Nanobody swaps against a polymerase beta nucleotidyltransferase domain-containing protein

The target is a polymerase beta nucleotidyltransferase domain-containing protein from Pseudonocardiales.

Target sequence: MTPQEKIAAQMHGHPAMAGVQVLALHGSRARGDGGAASDWDFAVLTDGSTDLVGLSTALTIVLGTDAVDLVDLRRASALLRYRAARDGVVLVERGAGAFREFQLEAVQFWCDAGPVIRAAQDDVLAALG

Starting nanobody, numbered sequentially: QVQLVESGGGLVQAGGSLRLSCGASGTSDGIEVDGWYRQASGKQRELVASITSDGGALYADSVKGRFTISRDNAKNTVYLQMNSLKPEDTAVYYCKALGFGPAGTIKYWGQGTQVTVSS

Predicted starting complex, target first:
Amino acid sequence: MTPQEKIAAQMHGHPAMAGVQVLALHGSRARGDGGAASDWDFAVLTDGSTDLVGLSTALTIVLGTDAVDLVDLRRASALLRYRAARDGVVLVERGAGAFREFQLEAVQFWCDAGPVIRAAQDDVLAALG
Amino acid sequence: QVQLVESGGGLVQAGGSLRLSCGASGTSDGIEVDGWYRQASGKQRELVASITSDGGALYADSVKGRFTISRDNAKNTVYLQMNSLKPEDTAVYYCKALGFGPAGTIKYWGQGTQVTVSS
Repeated sequence: MTPQEKIAAQMHGHPAMAGVQVLALHGSRARGDGGAASDWDFAVLTDGSTDLVGLSTALTIVLGTDAVDLVDLRRASALLRYRAARDGVVLVERGAGAFREFQLEAVQFWCDAGPVIRAAQDDVLAALG
Repeated sequence: QVQLVESGGGLVQAGGSLRLSCGASGTSDGIEVDGWYRQASGKQRELVASITSDGGALYADSVKGRFTISRDNAKNTVYLQMNSLKPEDTAVYYCKALGFGPAGTIKYWGQGTQVTVSS
């Protein structure tokens, strides 16, 4: 059983998953280019009621390591949301299509916001000039 | 800045008990103390016990039945009751807290409190 399959099996129905719509892996381990010493980067979509400390604790225990990071995608930066949408590997999903809907929204926002963000950055740089 | 304040360590004879506490001080909004780790001389830091905000607890196998973690959410303080102590429990005990920012979880560590169990 792969570590990803173990996490999915142990976290499905776990009490710490209360309020979680999607639990996904992102970062180097999701891309397949992480080593044994790499952090476990998790991303979640929640309904706002989830105990994120409790969820992080549960993941730490399942994995046997404190090298666990957890991000709440509802609160994440546009860049982090985009990267999670690009790289994410779904481990647990409540309701079909929840992660796909997130992916579409995050990519659309990134594409729409990028030119605006760059223009504002250029304005600041020009003012310094 | 958040500071984690640990207390309750010391020297105790085997079979004895100690109670550790850890609270966050300073600007602690959104930061929750969530567990205890320990590090014996020459060894890696290991998880001892963790607790969720609703009181669910998890223990390392080596301490199950002897240690009890609890929390006071109003004080953002976590306690570790250590009973039936053994020389093998000798270590520096660290508390941990979690915060969250746009980049994800942020981990905070205490300075550590020495627990020494004599035979």

Nobody has measured binding here; every structure and outcome below is a computed prediction.

1. Should T52V and S53V be made, predicted recognition of the target stays about the same. In CDR2, V53 trades serine's hydrogen bond to target D51 for packing on target A16 and G54, while V52 only grazes the target. Binder D34 also loses its hydrogen bond to target T57. Gains and losses may cancel, and the starting design remains the incumbent.

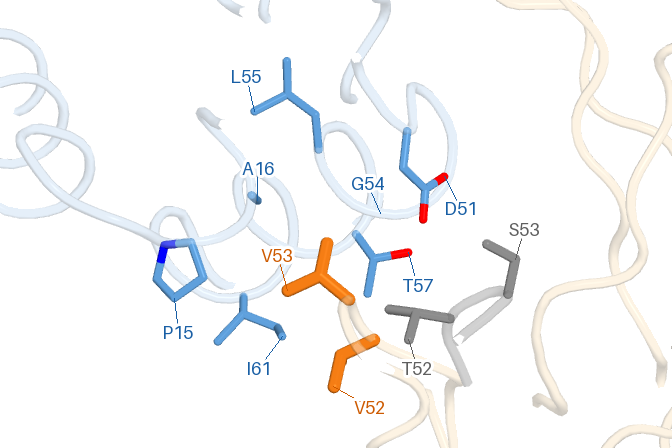
T52V and S53V near target A16, D51, G54 and T57, with the old binder laid onto the new pose, old side chains gray, new ones orange and target residues blue. Throughout, dashed lines are the polar contacts of just the one model drawn; only those that persist from model to model count as bonds in the text.

2. With S53Y and K107L in place, predicted binding is weaker than for the incumbent. S53 hydrogen-bonded to target D51, and K107 in CDR3 to the backbone of target D66 and V68, which a leucine side chain cannot do. The mutant has no reliable pose, so neither swap can be singled out.

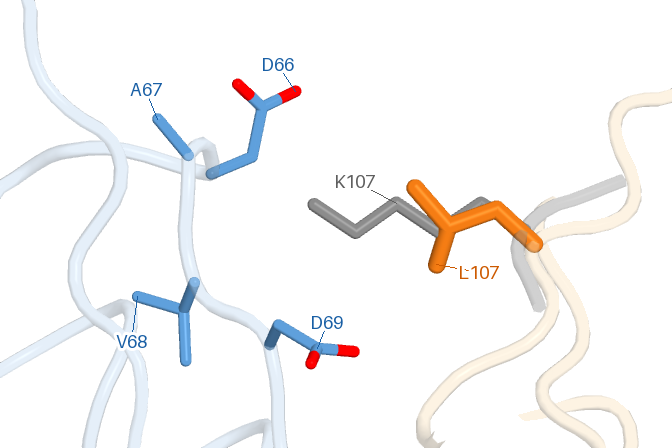
K107L beside target D66, V68 and D69.

3. With D34N and F100L, the modelled complex seems more loosely bound. D34 in CDR1 hydrogen-bonded to target T57, and F100 in CDR3 lay against target L52. Both swaps look mild, but the mutant cannot be placed with confidence, and the cause is unclear.

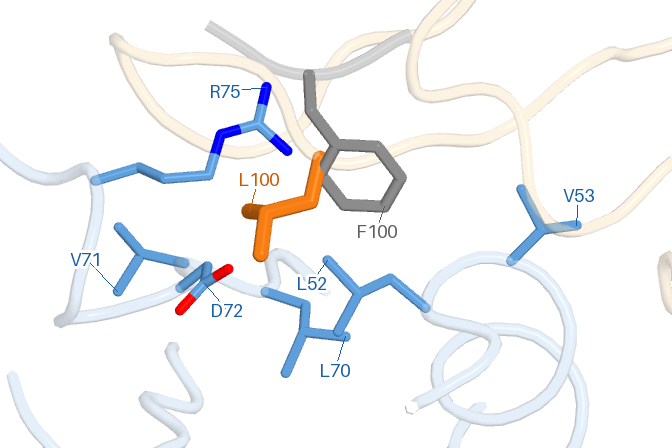
F100L near target L52, V53 and R75, with the mutant laid onto the earlier pose.

4. The L58I, F100P mutant is a drop, predicted to bind worse. L58 in CDR2 rested on target I61, and F100 on target L52. Proline might distort CDR3, but with two swaps and an uncertain pose, that is a guess.

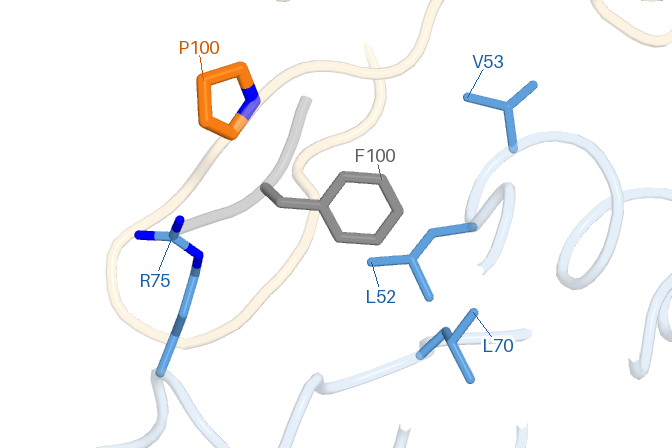
F100P near target L52, V53 and L70.

5. Versus the incumbent, T52I with L58I is predicted to bind about equally well. I58 keeps leucine's contact with target I61, I52 finds no lasting partner, and binder P102 picks up target A76 and S77. Neither swap is kept, but the tolerance for I58 points to proline as the likelier problem in the previous mutant.

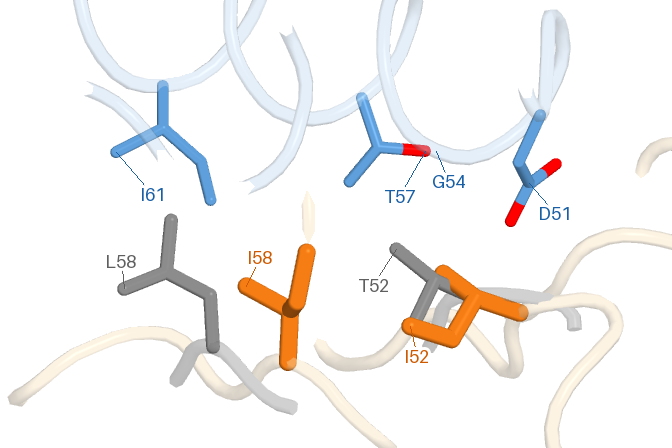
T52I and L58I near target G54, T57 and I61.

6. As for T52D with T105V, predicted binding suffers. T52 only brushed target G54, whereas T105 in CDR3 hydrogen-bonded to target D69 and paired with the backbone of L70 on a target strand. The mutant loses a hydroxyl at each site and adds a charge, but no dependable pose shows which matters.

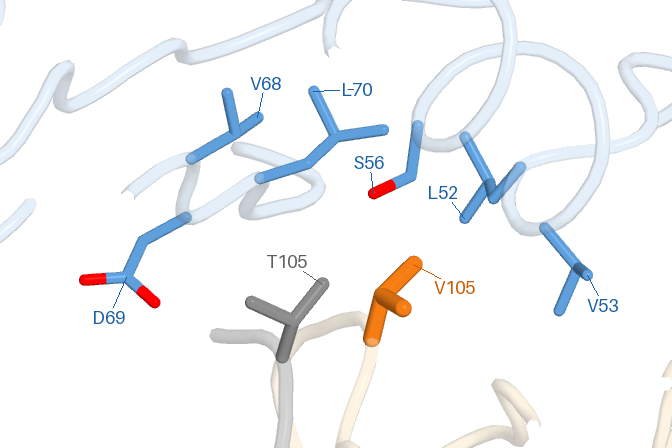
T105V beside target S56, D69 and L70.

7. Should F100K be made, recognition is expected to continue much as before. Packing on target L52 gives way to a glancing touch on V53, and binder T105 loses a hydrogen bond to target L70. Binder P102 and A103 gain backbone-mediated hydrogen bonds to target R75 and D72, perhaps compensating. The incumbent stays.

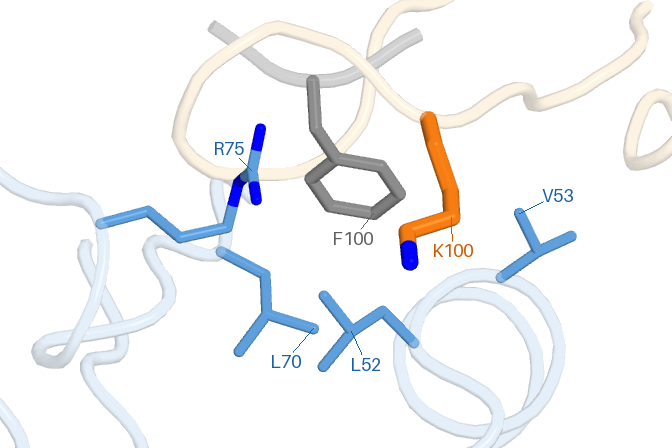
F100K near target L52, V53 and R75.

8. With E32R and A103P in place, predicted binding is far stronger than for the incumbent. E32 in CDR1 held a negative charge close to target D51; arginine turns that repulsion into a salt bridge and still packs on target V53. In CDR3, A103 hardly reached the target, whereas P103 nestles against target V71, R75 and A76 and makes a backbone hydrogen bond with D72. Charge matching and a stiffer, better-packed loop could both contribute. This becomes the incumbent.

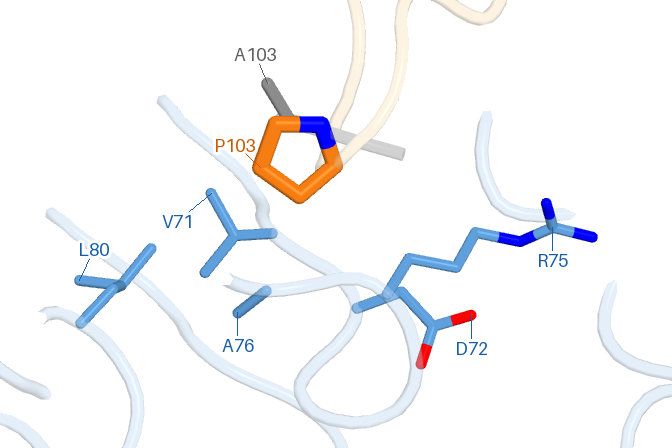
A103P among target V71, D72, R75 and A76, with the old binder laid onto the new pose.

9. With G104R, the modelled complex seems more tightly bound. Glycine only skimmed target L70 to D72, while arginine's long side chain packs on target V71. Binder F100 also gains contact with target D72, and T105 goes from hydrogen bonding to packing on target S56. Fuller coverage of the strand probably helps, and R104 is carried forward.

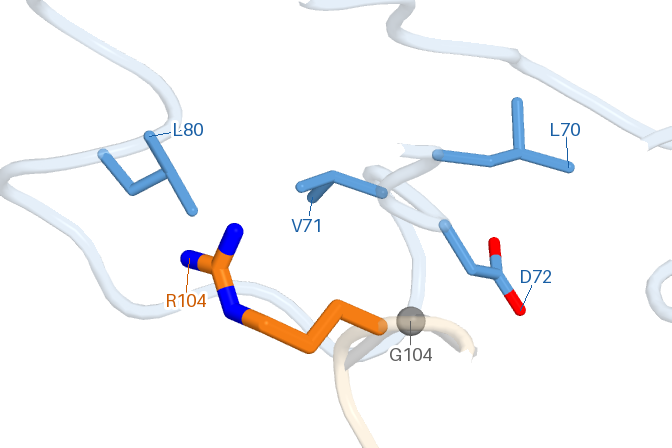
G104R beside target L70, V71 and D72.

10. The T105M, K107M mutant is a drop, predicted to bind far worse. T105 fitted against target L52, S56 and L70, and K107 hydrogen-bonded to the backbone of target D66. Methionine may be too long for the first site and lacks the amine for the second, though no trustworthy pose emerges to tell these apart.

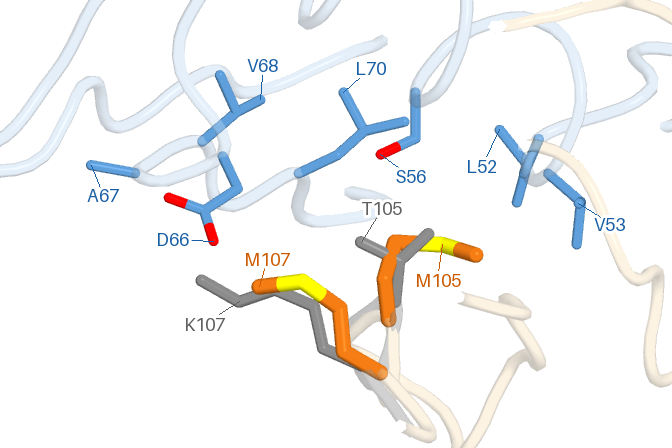
T105M and K107M near target L52, S56, D66 and L70.

11. Versus the incumbent, P103T is predicted to bind worse. Threonine keeps the backbone bond to target D72 and adds a hydrogen bond to the backbone of R75, but stops packing on V71 and R75. Binder P102 and T105 lose packing too. This lone swap suggests that proline's shape and rigidity are worth more than extra hydrogen bonds.

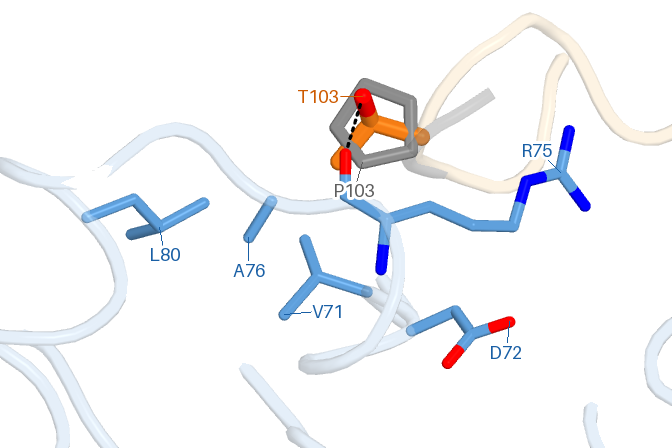
P103T among target V71, D72, R75 and A76.

12. As for S50D with I51L, predicted binding suffers badly. These CDR2 contacts hardly change: D50 lies on target I61 as serine did, and L51 still grazes target T57. Burying a carboxylate against isoleucine could be costly, but the contacts alone don't explain so large a loss.

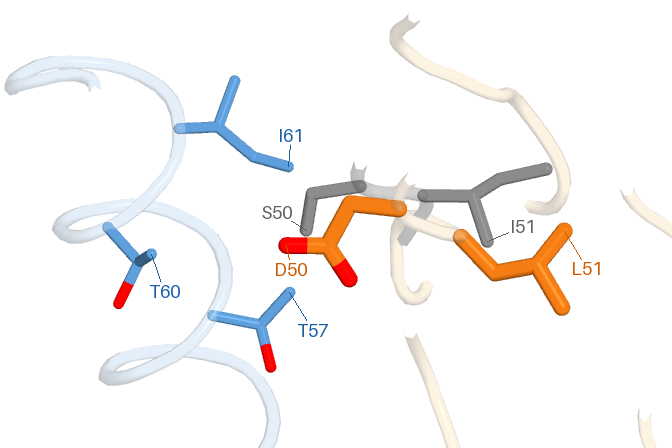
S50D and I51L near target T57, T60 and I61.

13. Should F100V be made, predicted recognition is essentially unaltered. Valine keeps the contact with target L52 and gives up D72, while binder L98 gains packing on target V53. The ring appears dispensable, but with nothing gained, F100 stays.

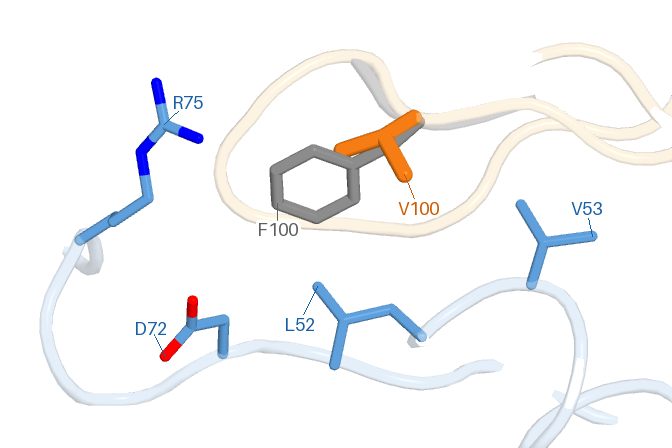
F100V near target L52, V53 and D72.

14. With D54Y and T105V in place, predicted binding is stronger than for the incumbent. D54 in CDR2 had no stable partner, whereas tyrosine spreads over target H14, P15, A16 and G54 and hydrogen-bonds to D51. Binder T52 now packs on target T57, A58 and I61, though L47 and W109 lose their contacts with target G64 and D66. V105 keeps threonine's packing and backbone pairing, so tyrosine looks the likelier contributor, although it is not tested alone. Both swaps join the incumbent.

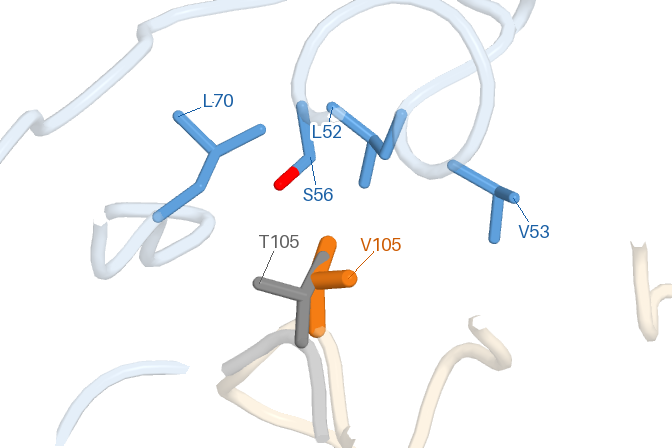
T105V against target L52, S56 and L70.

15. With T52D and P102G, the modelled complex seems about as tightly bound. D52 keeps target T57 and I61 but loses A58, and glycine in CDR3 retains little of proline's contact with target R75. Neither is kept. T52D and T105V coexist here despite faring worse in mutant 6, so their effect probably depends on the surrounding interface.

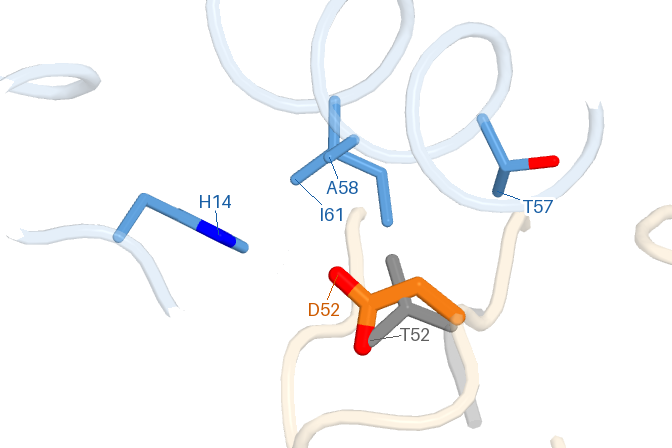
T52D near target T57, A58 and I61.

16. The D29E mutant brings no predicted gain or loss. Neither acid holds a lasting contact from this CDR1 position, which presumably explains the indifference.

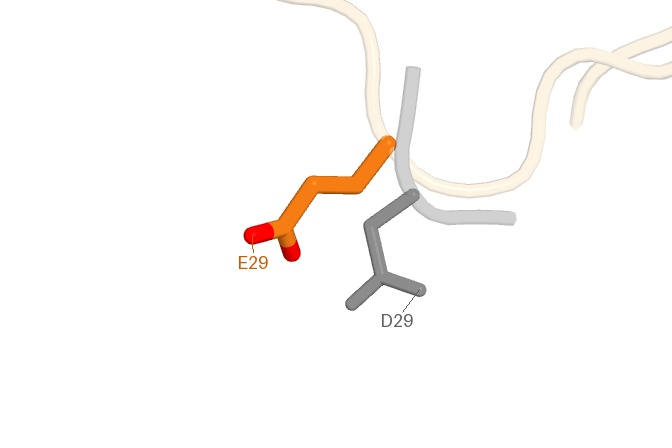
D29E, with no target residue close enough to be drawn.

17. Versus the incumbent, D29E with F100M is predicted to bind about equally well. E29 now forms a salt bridge with target R75, while methionine keeps target L52 but gives up phenylalanine's contacts with D72 and R75. The changes may offset each other, and the incumbent stands.

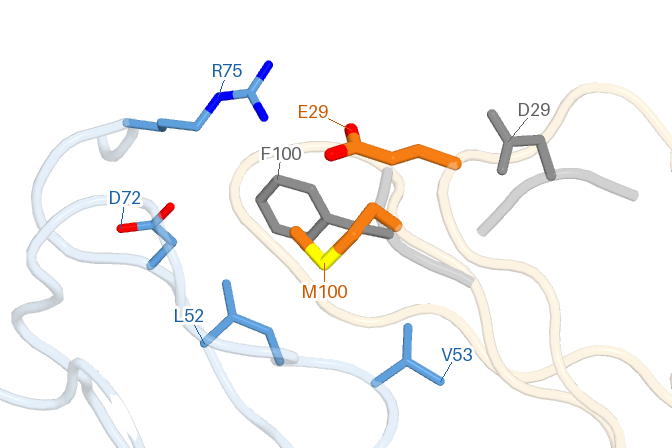
D29E and F100M, with target L52, V53, D72 and R75.

The best design is mutant 14, which carries E32R, D54Y, A103P, G104R and T105V. It has a confidently modelled interface and is predicted to bind far better than the start.

Final sequence: QVQLVESGGGLVQAGGSLRLSCGASGTSDGIRVDGWYRQASGKQRELVASITSYGGALYADSVKGRFTISRDNAKNTVYLQMNSLKPEDTAVYYCKALGFGPPRVIKYWGQGTQVTVSS

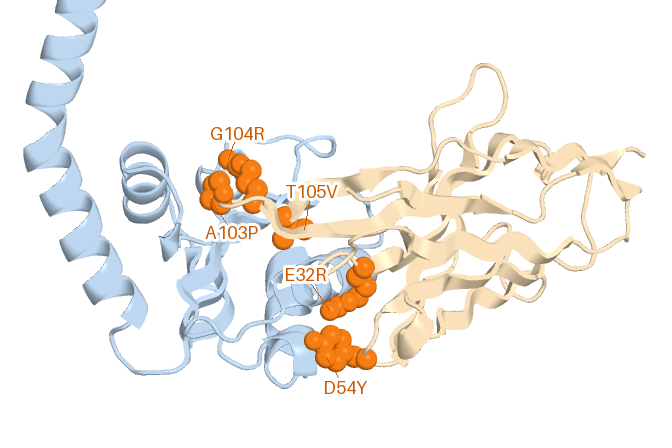
The whole final complex, with the target pale blue, the binder pale orange and side chains that differ from the start as orange spheres.

So what does this target want? The predictions favor positive charge facing its aspartates: in the final model, binder R32 pairs with target D51, R104 with D69, and K96 and K107 with D66. They also favor a closely packed CDR3 with backbone bonds to target L70 and D72, using proline at binder position 103 and a compact, branched valine or threonine at 105. In CDR2 they favor tyrosine at 54, covering target H14 to A16, with T52 and L58 against the helix bearing target I61. Binder D34 and L98 meet that helix at T57.

Binder positions 29, 52 and 102 look forgiving, and 100 accepts valine, methionine or lysine without gain. The predictions argue against an acid at 32 and against threonine at 103. Be wary too of proline at 100, aspartate at 50, methionine at 105 and losing the lysine at 107, though each of these was tried only alongside another swap.